The surface covered by this nanobody lay toward the C-terminal end of the target, PEP synthetase regulatory protein from Enterobacteriaceae, whose sequence here may represent a single domain. It included a short strand with backbone groups available for hydrogen bonding, the end of a helix bearing both charged and hydrophobic side chains, and the adjoining loops. All structures and outcomes described here were predicted by computer, and none was tested experimentally.

Target sequence: MILLGVSRCGKTPTSLYLAMQFGIRAANYPFIADDMDNLTLPTSLKPLQHKLFGLTIDPERLAAIREERRENSRYASLRQCRMEVAEVEALYRKNQIPCLNSTNYSVEEIATKILDIMGLNRRMY

Starting nanobody: QLQLVESGGGLVQAGGSMRLSCAASRNEDNLSMGWHRQAPGKQRELVAKILKGGIVYADSVKGRFTISRDNTKNTVYLQMNSLKVEDTAVYYCAAIEWGTGRTYWGQGTQVTVSS

Structure prediction before any mutation:
Amino acid sequence: MILLGVSRCGKTPTSLYLAMQFGIRAANYPFIADDMDNLTLPTSLKPLQHKLFGLTIDPERLAAIREERRENSRYASLRQCRMEVAEVEALYRKNQIPCLNSTNYSVEEIATKILDIMGLNRRMY
Amino acid sequence: QLQLVESGGGLVQAGGSMRLSCAASRNEDNLSMGWHRQAPGKQRELVAKILKGGIVYADSVKGRFTISRDNTKNTVYLQMNSLKVEDTAVYYCAAIEWGTGRTYWGQGTQVTVSS
Repeated sequence: MILLGVSRCGKTPTSLYLAMQFGIRAANYPFIADDMDNLTLPTSLKPLQHKLFGLTIDPERLAAIREERRENSRYASLRQCRMEVAEVEALYRKNQIPCLNSTNYSVEEIATKILDIMGLNRRMY
Repeated sequence: QLQLVESGGGLVQAGGSMRLSCAASRNEDNLSMGWHRQAPGKQRELVAKILKGGIVYADSVKGRFTISRDNTKNTVYLQMNSLKVEDTAVYYCAAIEWGTGRTYWGQGTQVTVSS
């Protein structure tokens, strides 16, 4: 399984939880700011499309997380977060990639919902 | 808000076949859909689930039941063959919405298998 999403959306703790609790190998694919203009699915991922799962997050929550790391204008930082989230969500819709908004879920809840959405179970083959 | 409407249940003799249908009120590509059942005095259990990435069946129904989806009609089907008395239950359609993670349930349809 490959987790998609913007930086700080929860990919890393979720992939660790999936591996440790359910034995599911989850690689992370980060979208970087330079790729956000006219975001498209990378060619290397197209043959793996059935393994993709997208994480998203409310832009306000994302801005708050990122601001804890550095001092930025709140307006400019929120504008960037809104753009990044919109681009990844548009990518998920265009490519029919299953996704989950992580804002209000714990890591355990996110992992459980990924299994339900993807039709995976702990006895995975 | 999403509504799920099951149909196709009823009475059938053991060894018979029956097809359940679940129509979703929205034409959505962002749903993972499936069937659960609850027999009298038992907990609700997964029967089958379908999405783009694959299909899952409960061990008790593998080889006898087939789940399928018609995206043009927003409908999921459960074809049940070689029915057993043990398959008697209320069958529920379920959907989990991508993005929100919300789960929706249908009203349930009774399936009764007589010997």

Residues are numbered sequentially along each chain, without an antibody numbering scheme. In the starting model, all three binding loops (CDR1, CDR2 and CDR3) met the target helix, and CDR3 also ran alongside the strand. Each step made one or two changes to the incumbent, the best nanobody up to that point, and was compared with it.

## Step 1: Position 96

Leucine was put in place of Ile96, a CDR3 residue that rested against the target's Asp116 and Ile117. The change was computed to be strongly unfavorable, and the variant could not be placed reliably on the target. Since the two side chains are the same size, isoleucine's branch near the backbone may have mattered for the fit or the loop's shape.

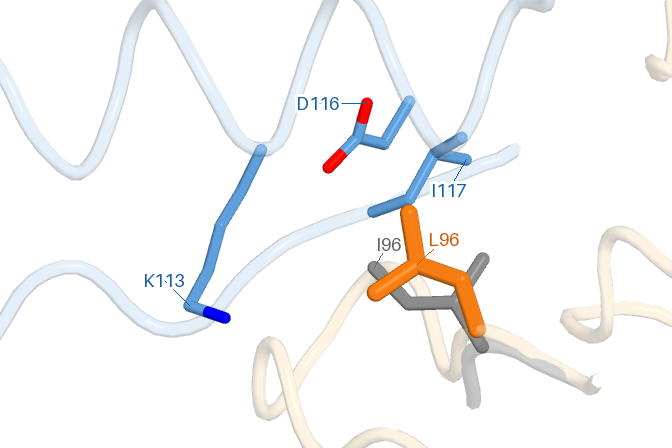
Leucine in place of Ile96, laid onto the earlier pose near target Lys113, Asp116 and Ile117, with the old side chain gray, the new one orange and target residues blue. These views use one predicted model apiece and draw its polar contacts as dashes; the text follows the consensus of the predictions, so the two can differ.

## Step 2: Positions 51 and 98

This step combined aspartate in place of Leu51 with tyrosine in place of Trp98. The CDR2 leucine had touched target Met118, and the CDR3 tryptophan had covered target Ile97, Pro98 and Ile117. The pair scored far below the incumbent and gave no dependable binding geometry. A charge beside methionine or a smaller ring over a hydrophobic patch could each have been responsible.

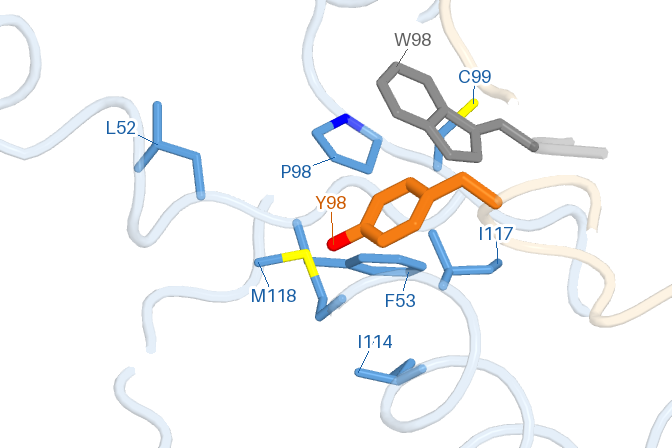
Tyrosine in place of Trp98, overlaid on the earlier pose, with target residues including Pro98, Ile117 and Met118.

## Step 3: Position 99

Isoleucine went in place of Gly99 in CDR3, whose backbone was hydrogen-bonded to the backbone of target Cys99 and Asn101. The variant was predicted to bind much more weakly, and its position on the target was uncertain. A bulky side chain probably interfered with the close approach of the two backbones.

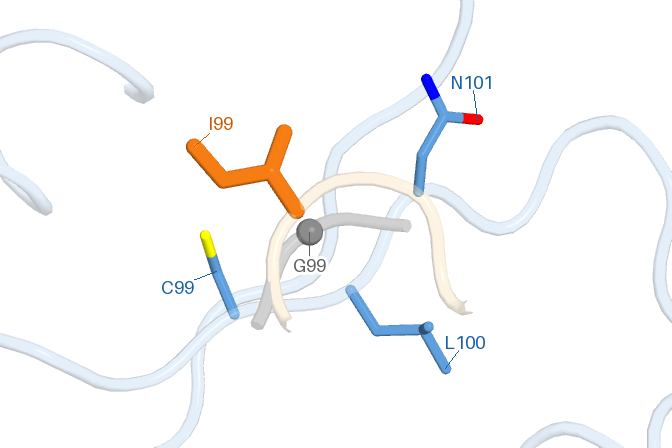
Isoleucine in place of Gly99, beside target Cys99, Leu100 and Asn101.

## Step 4: Position 54

Arginine was tried in place of Gly54, a CDR2 residue with no consistent target contact. This change was computed to be strongly favorable, and it was carried forward. Arg54 formed a hydrogen bond to the backbone of target Met118 and lay against target Leu120, while the nanobody's Lys49 gained contact with target Gly119. Arginine's long hydrocarbon stem and polar tip likely reached surface that glycine could not.

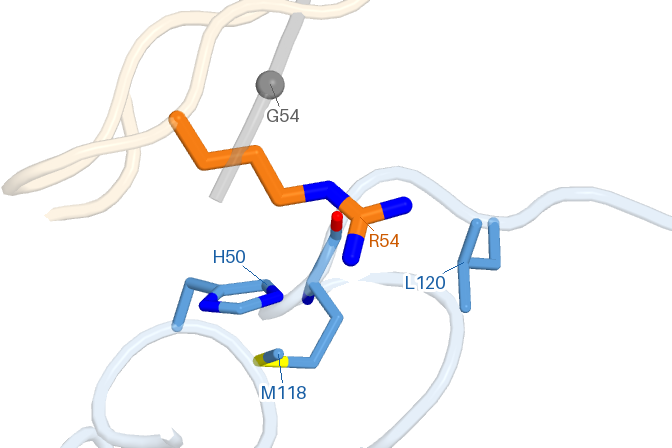
Arginine in place of Gly54, with target His50, Met118 and Leu120.

## Step 5: Position 51

Alanine in place of Leu51 shortened the side chain that touched target Met118. The variant scored above the incumbent and replaced it. Ala51 still reached that methionine. Elsewhere on the nanobody, Lys49 exchanged its contact with target Gly119 for a salt bridge to target Asp116, Lys52 met target Pro98, and Ile96 met target Lys113. The smaller residue may have let the surrounding loops settle closer.

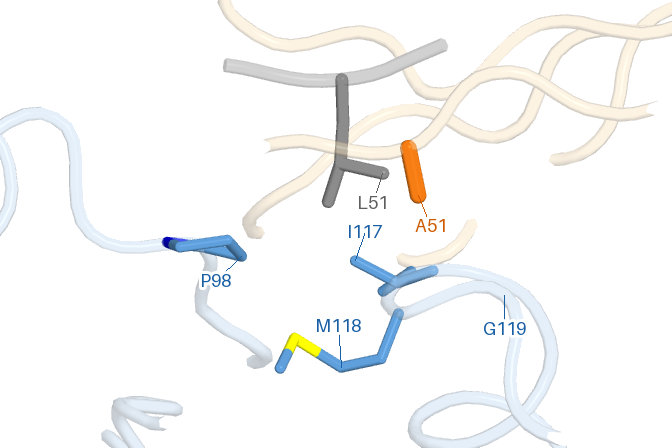
Alanine in place of Leu51, with target Pro98, Ile117, Met118 and Gly119.

## Step 6: Position 101

Isoleucine was introduced in place of Gly101, whose backbone in CDR3 made a hydrogen bond to target Lys113. The change was predicted to be highly deleterious, and no well-defined complex emerged. The loop may have needed glycine's flexibility here, or lacked room for a branched side chain.

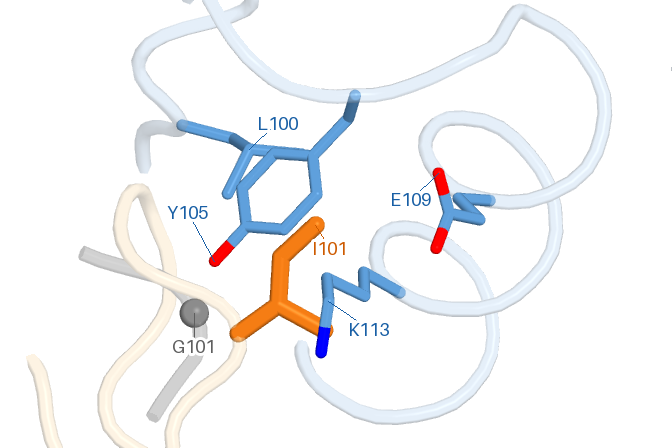
Isoleucine in place of Gly101, set on the earlier pose with target Leu100, Tyr105, Glu109 and Lys113.

## Step 7: Position 98

Tyrosine in place of Trp98 was now tested alone, altering the ring that lay over target Ile97, Pro98 and Ile117. It was expected to hurt considerably, and the modelled pose was unreliable. Aromatic character alone was apparently insufficient: tyrosine offers less nonpolar surface than tryptophan and adds a hydroxyl group. This change might therefore have accounted for step 2, leaving the effect of the aspartate unknown.

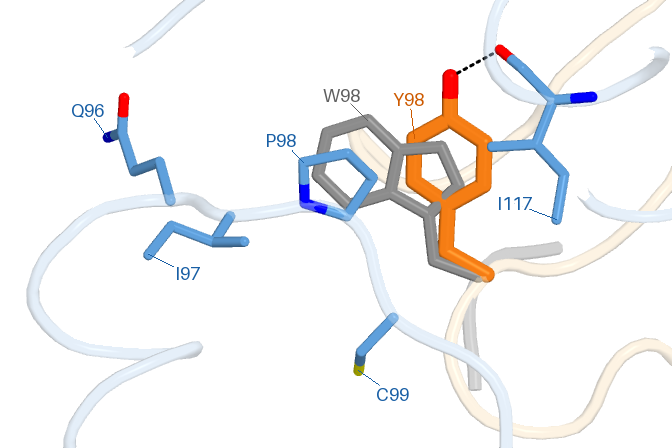
Tyrosine in place of Trp98, with target Gln96, Ile97, Pro98, Cys99 and Ile117.

## Step 8: Positions 99 and 101

Histidine in place of Gly99 was paired with aspartate in place of Gly101. Through their backbones, the first glycine had bonded to target Cys99 and Asn101, and the second to target Lys113. The combination was computed to be very unfavorable, with no settled arrangement on the target. Either new side chain could have distorted this stretch of CDR3, and the chance of pairing aspartate with the target lysine evidently did not compensate.

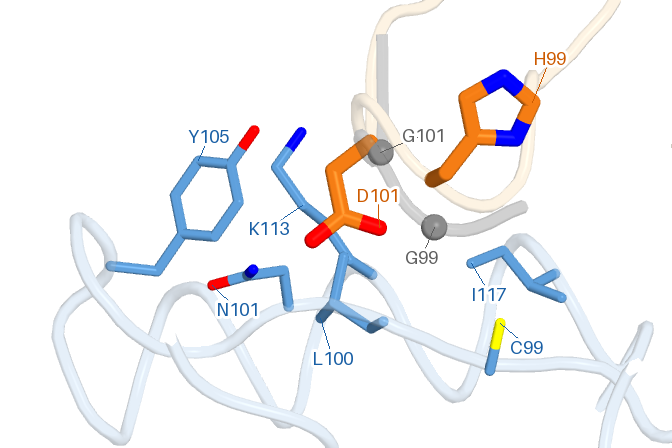
Histidine in place of Gly99 and aspartate in place of Gly101, laid onto the earlier pose near target Cys99, Asn101, Tyr105 and Lys113.

## Step 9: Position 100

Asparagine was put in place of Thr100, a CDR3 residue whose backbone hydrogen-bonded to target Tyr105. The change was predicted to be about neutral, so the incumbent kept threonine. Asn100 preserved the bond, and the nanobody's Lys49 added close contact with target Asp116. One small polar residue could plausibly stand in for another because the interaction ran through the main chain.

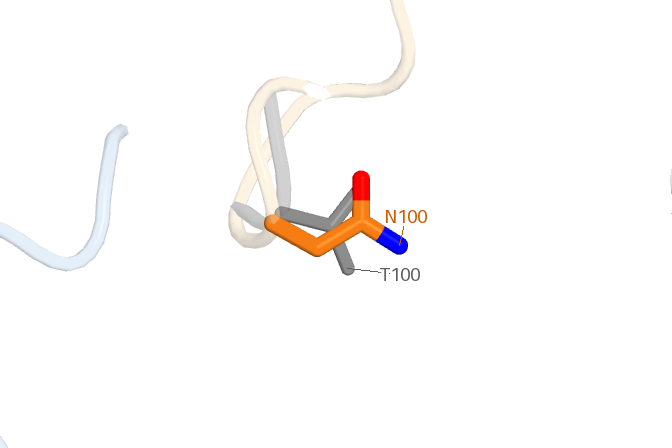
Asparagine in place of Thr100, with no target residue near enough to be drawn.

## Step 10: Position 98

Valine in place of Trp98 removed the ring that contacted target Ile97, Pro98 and Ile117. This variant scored far below the incumbent. Valine touched target Pro98, Cys99 and Ile117 but missed Ile97. The nanobody's Ser32 shifted its hydrogen bond from the backbone of target Ile117 to that of Asp116, its Lys49 lost a bond to the backbone of target Asp116, and its Ala51 left target Met118. Valine was probably too small to fill the site and hold the neighboring contacts in position.

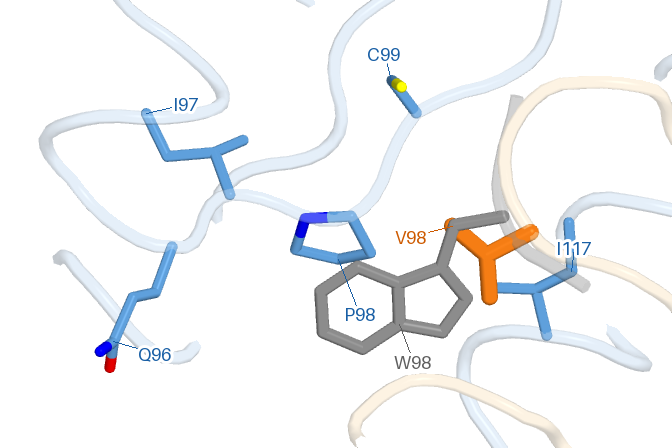
Valine in place of Trp98, beside target Gln96, Ile97, Pro98, Cys99 and Ile117.

## Step 11: Position 49

Histidine went in place of Lys49, the CDR2 residue that held target Asp116 through a salt bridge and a hydrogen bond to its backbone. Much weaker binding was predicted, and the nanobody's placement became uncertain. Histidine is shorter and mostly uncharged at neutral pH, so it likely could not reproduce lysine's interactions with the aspartate.

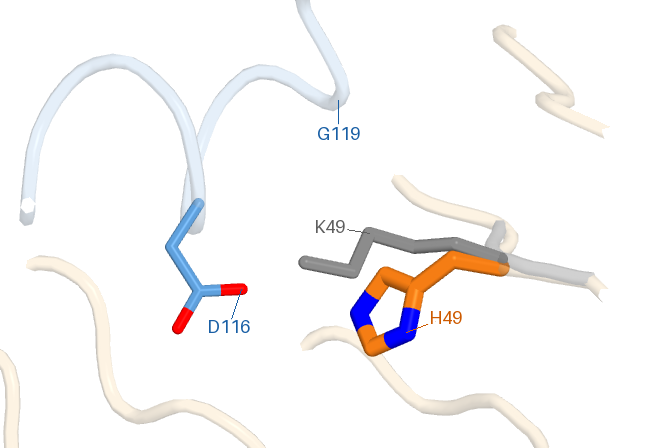
Histidine in place of Lys49, overlaid on the earlier pose with target Asp116 and Gly119.

## Step 12: Position 98

Methionine in place of Trp98 offered a flexible chain where the ring had met target Ile97, Pro98 and Ile117. The change was predicted to be strongly deleterious. Methionine retained the last two contacts but lost target Ile97, and the nanobody's Ala51 parted from target Met118. Its Arg54 left target Leu120 to lie against target Met118 and bond to the backbone of target His50. Together with tyrosine and valine, this suggested that the site favored tryptophan's broad, rigid shape.

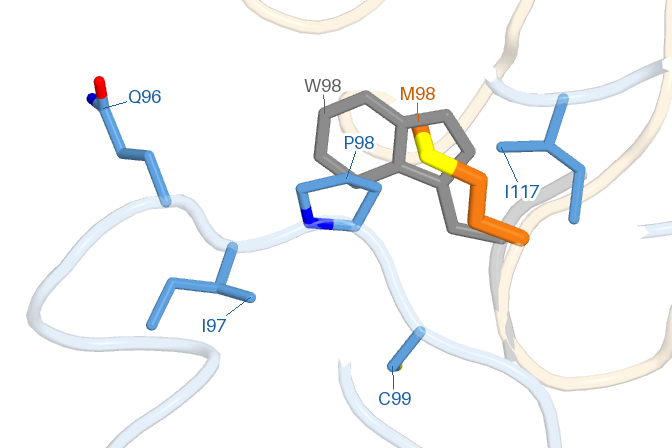
Methionine in place of Trp98, with target Gln96, Ile97, Pro98, Cys99 and Ile117.

## Step 13: Positions 32 and 101

Methionine in place of Ser32 came with glutamine in place of Gly101. The CDR1 serine had touched target Ile117 and hydrogen-bonded to its backbone, while the glycine had bonded to target Lys113. Together the changes were expected to hurt badly, and they yielded no trustworthy pose. Both added bulk where a small residue sat close to the helix, so crowding at either position was plausible.

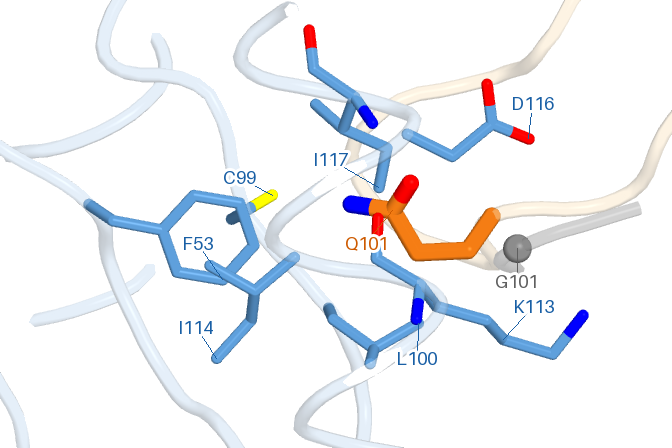
Glutamine in place of Gly101, set on the earlier pose among target residues including Leu100, Lys113, Asp116 and Ile117.

## Step 14: Position 32

Lysine was tried in place of Ser32, which sat against target Ile117 and bonded to its backbone. The result was computed to be highly unfavorable, and the new contacts could not be assigned reliably. Although the target's acidic Asp116 was nearby, a long, charged side chain probably did not fit where serine's short hydroxyl-bearing one had.

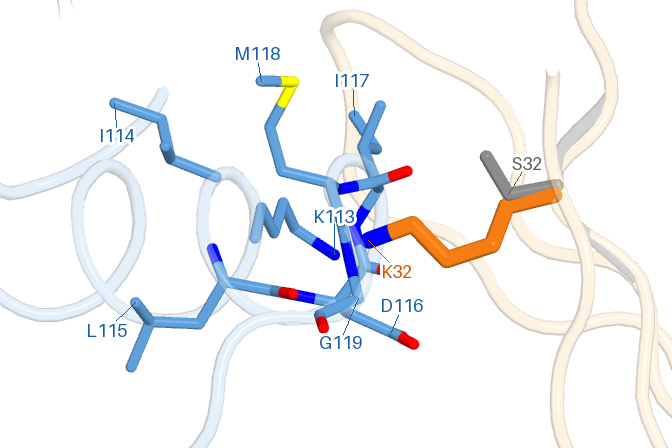
Lysine in place of Ser32, laid onto the earlier pose beside target residues Lys113 through Gly119.

## Step 15: Positions 31 and 53

This step put phenylalanine in place of Leu31 in CDR1 and valine in place of Gly53 in CDR2. Neither original residue had made persistent contact with the target. The variant was predicted to bind more tightly and became the incumbent, carrying both changes forward. Val53 rested against target His50, whereas Phe31 still had no regular partner on the target. The added contact offered one explanation, but phenylalanine might have helped indirectly by supporting CDR1, and neither change was tested alone.

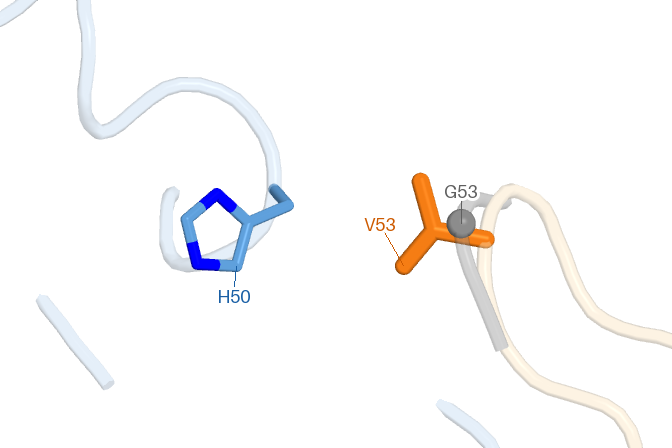
Valine in place of Gly53, next to target His50.

## Step 16: Position 99

Serine in place of Gly99 added a small side chain to the residue paired with the backbone of target Cys99 and Asn101. It scored far below the incumbent. The backbone bonds survived, but on the nanobody Lys52 lost contact with target Pro98, Arg54 with target Leu120, and Trp98 with target Ile97. Even a small side chain here seemed to shift the fit across the interface.

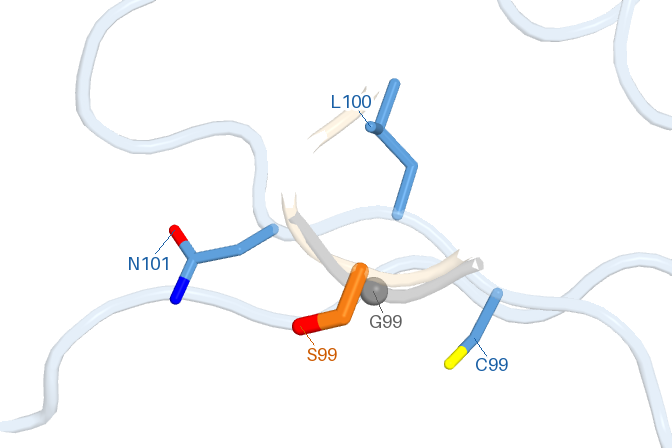
Serine in place of Gly99, alongside target Cys99, Leu100 and Asn101.

## Step 17: Positions 54 and 103

Tryptophan in place of Arg54 was combined with serine in place of Thr103. The arginine had lain against target Leu120, and the CDR3 threonine had only grazed target Lys113 and Asp116. The pair was predicted to be severely deleterious, leaving the binding geometry unresolved. A rigid ring may have fitted poorly where flexible arginine had been, though a role for threonine in shaping CDR3 could not be excluded.

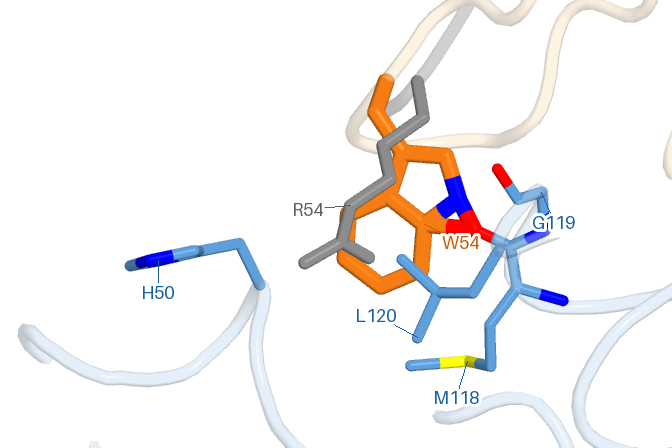
Tryptophan in place of Arg54, with target His50, Met118, Gly119 and Leu120.

## Step 18: Positions 56 and 99

Isoleucine went in place of Val56, a CDR2 residue touching target Gly119, and threonine in place of Gly99, the backbone partner of target Cys99 and Asn101. The variant was predicted to bind far more weakly and had no convincing placement. The earlier results at position 99 made threonine the likelier cause, but the effect of the isoleucine was not isolated.

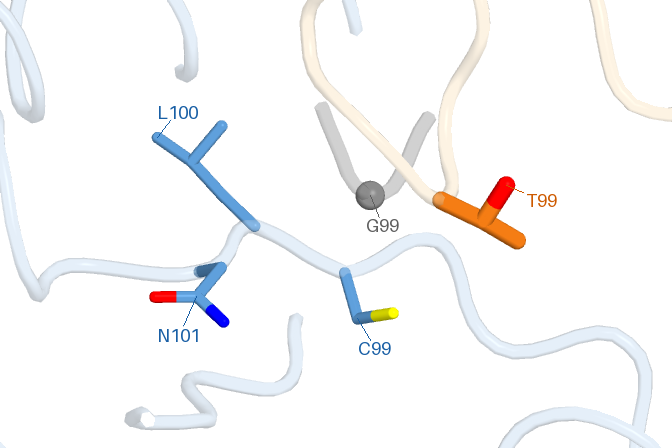
Threonine in place of Gly99, with target Cys99, Leu100 and Asn101.

## Step 19: Position 100

Leucine was put in place of Thr100, whose backbone bonded to target Tyr105. The change was computed to be strongly unfavorable. That bond remained, and the only contact lost was between the nanobody's Lys52 and target Pro98, which hardly explained so large an effect. Since asparagine had been tolerated, this position may have preferred a small polar side chain.

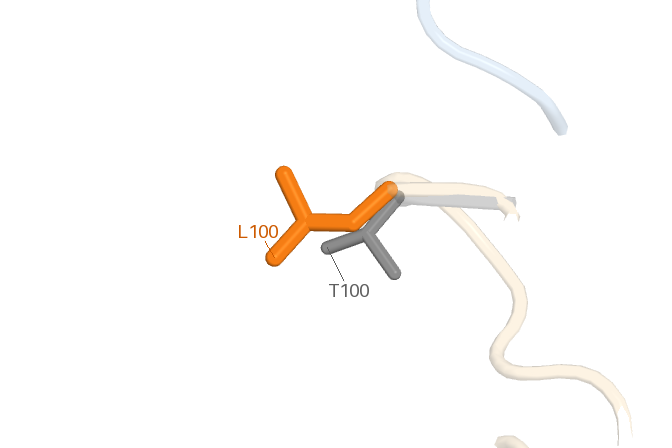
Leucine in place of Thr100, with no target residue close enough to appear.

## The resulting nanobody

The best design overall was the incumbent from step 15, which scored far above the start. It carried phenylalanine in place of Leu31, alanine in place of Leu51, valine in place of Gly53 and arginine in place of Gly54.

Final nanobody: QLQLVESGGGLVQAGGSMRLSCAASRNEDNFSMGWHRQAPGKQRELVAKIAKVRIVYADSVKGRFTISRDNTKNTVYLQMNSLKVEDTAVYYCAAIEWGTGRTYWGQGTQVTVSS

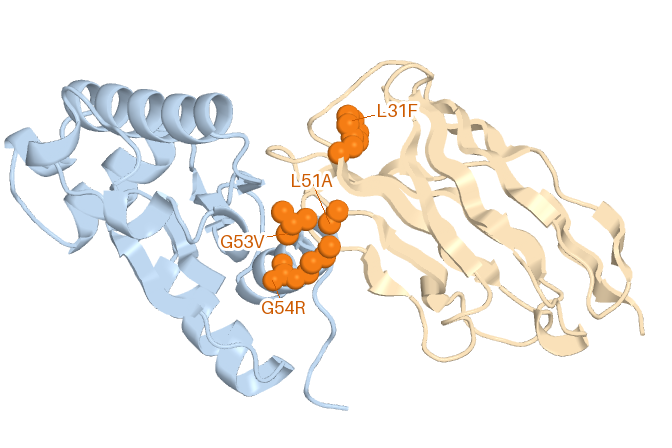
The whole final complex, with the target pale blue, the nanobody pale orange and the side chains that differ from the start shown as orange spheres.

## What the predictions favored

The predictions favored a CDR3 that met the target with two hydrophobic side chains and a closely fitted backbone. The nanobody's Ile96 lay against target Lys113, Asp116 and Ile117, and its Trp98 covered target Ile97, Pro98 and Ile117. Glycine was preferred at position 99, which paired with the target strand, and at position 101, which bonded to target Lys113. Between them, either threonine or asparagine served.

Around the end of the target helix, the favored nanobody residues were a small hydrogen-bonding serine at 32 and a positively charged lysine at 49, facing target Asp116. CDR2 offered the clearest room for improvement, with compact alanine at 51 against target Met118 and long, flexible arginine at 54 reaching target Leu120. Valine at 53, beside target His50, was supported only in combination with phenylalanine at 31. The nanobody's Lys52 and Val56 also made contacts, though their individual importance was not tested.

The predictions argued against adding side chains to either of those CDR3 glycines, shrinking Trp98, or placing leucine at 96 or 100, lysine at 32 or histidine at 49. They favored keeping the close fit of CDR3 intact while adjusting CDR2 to reach more of the neighboring surface.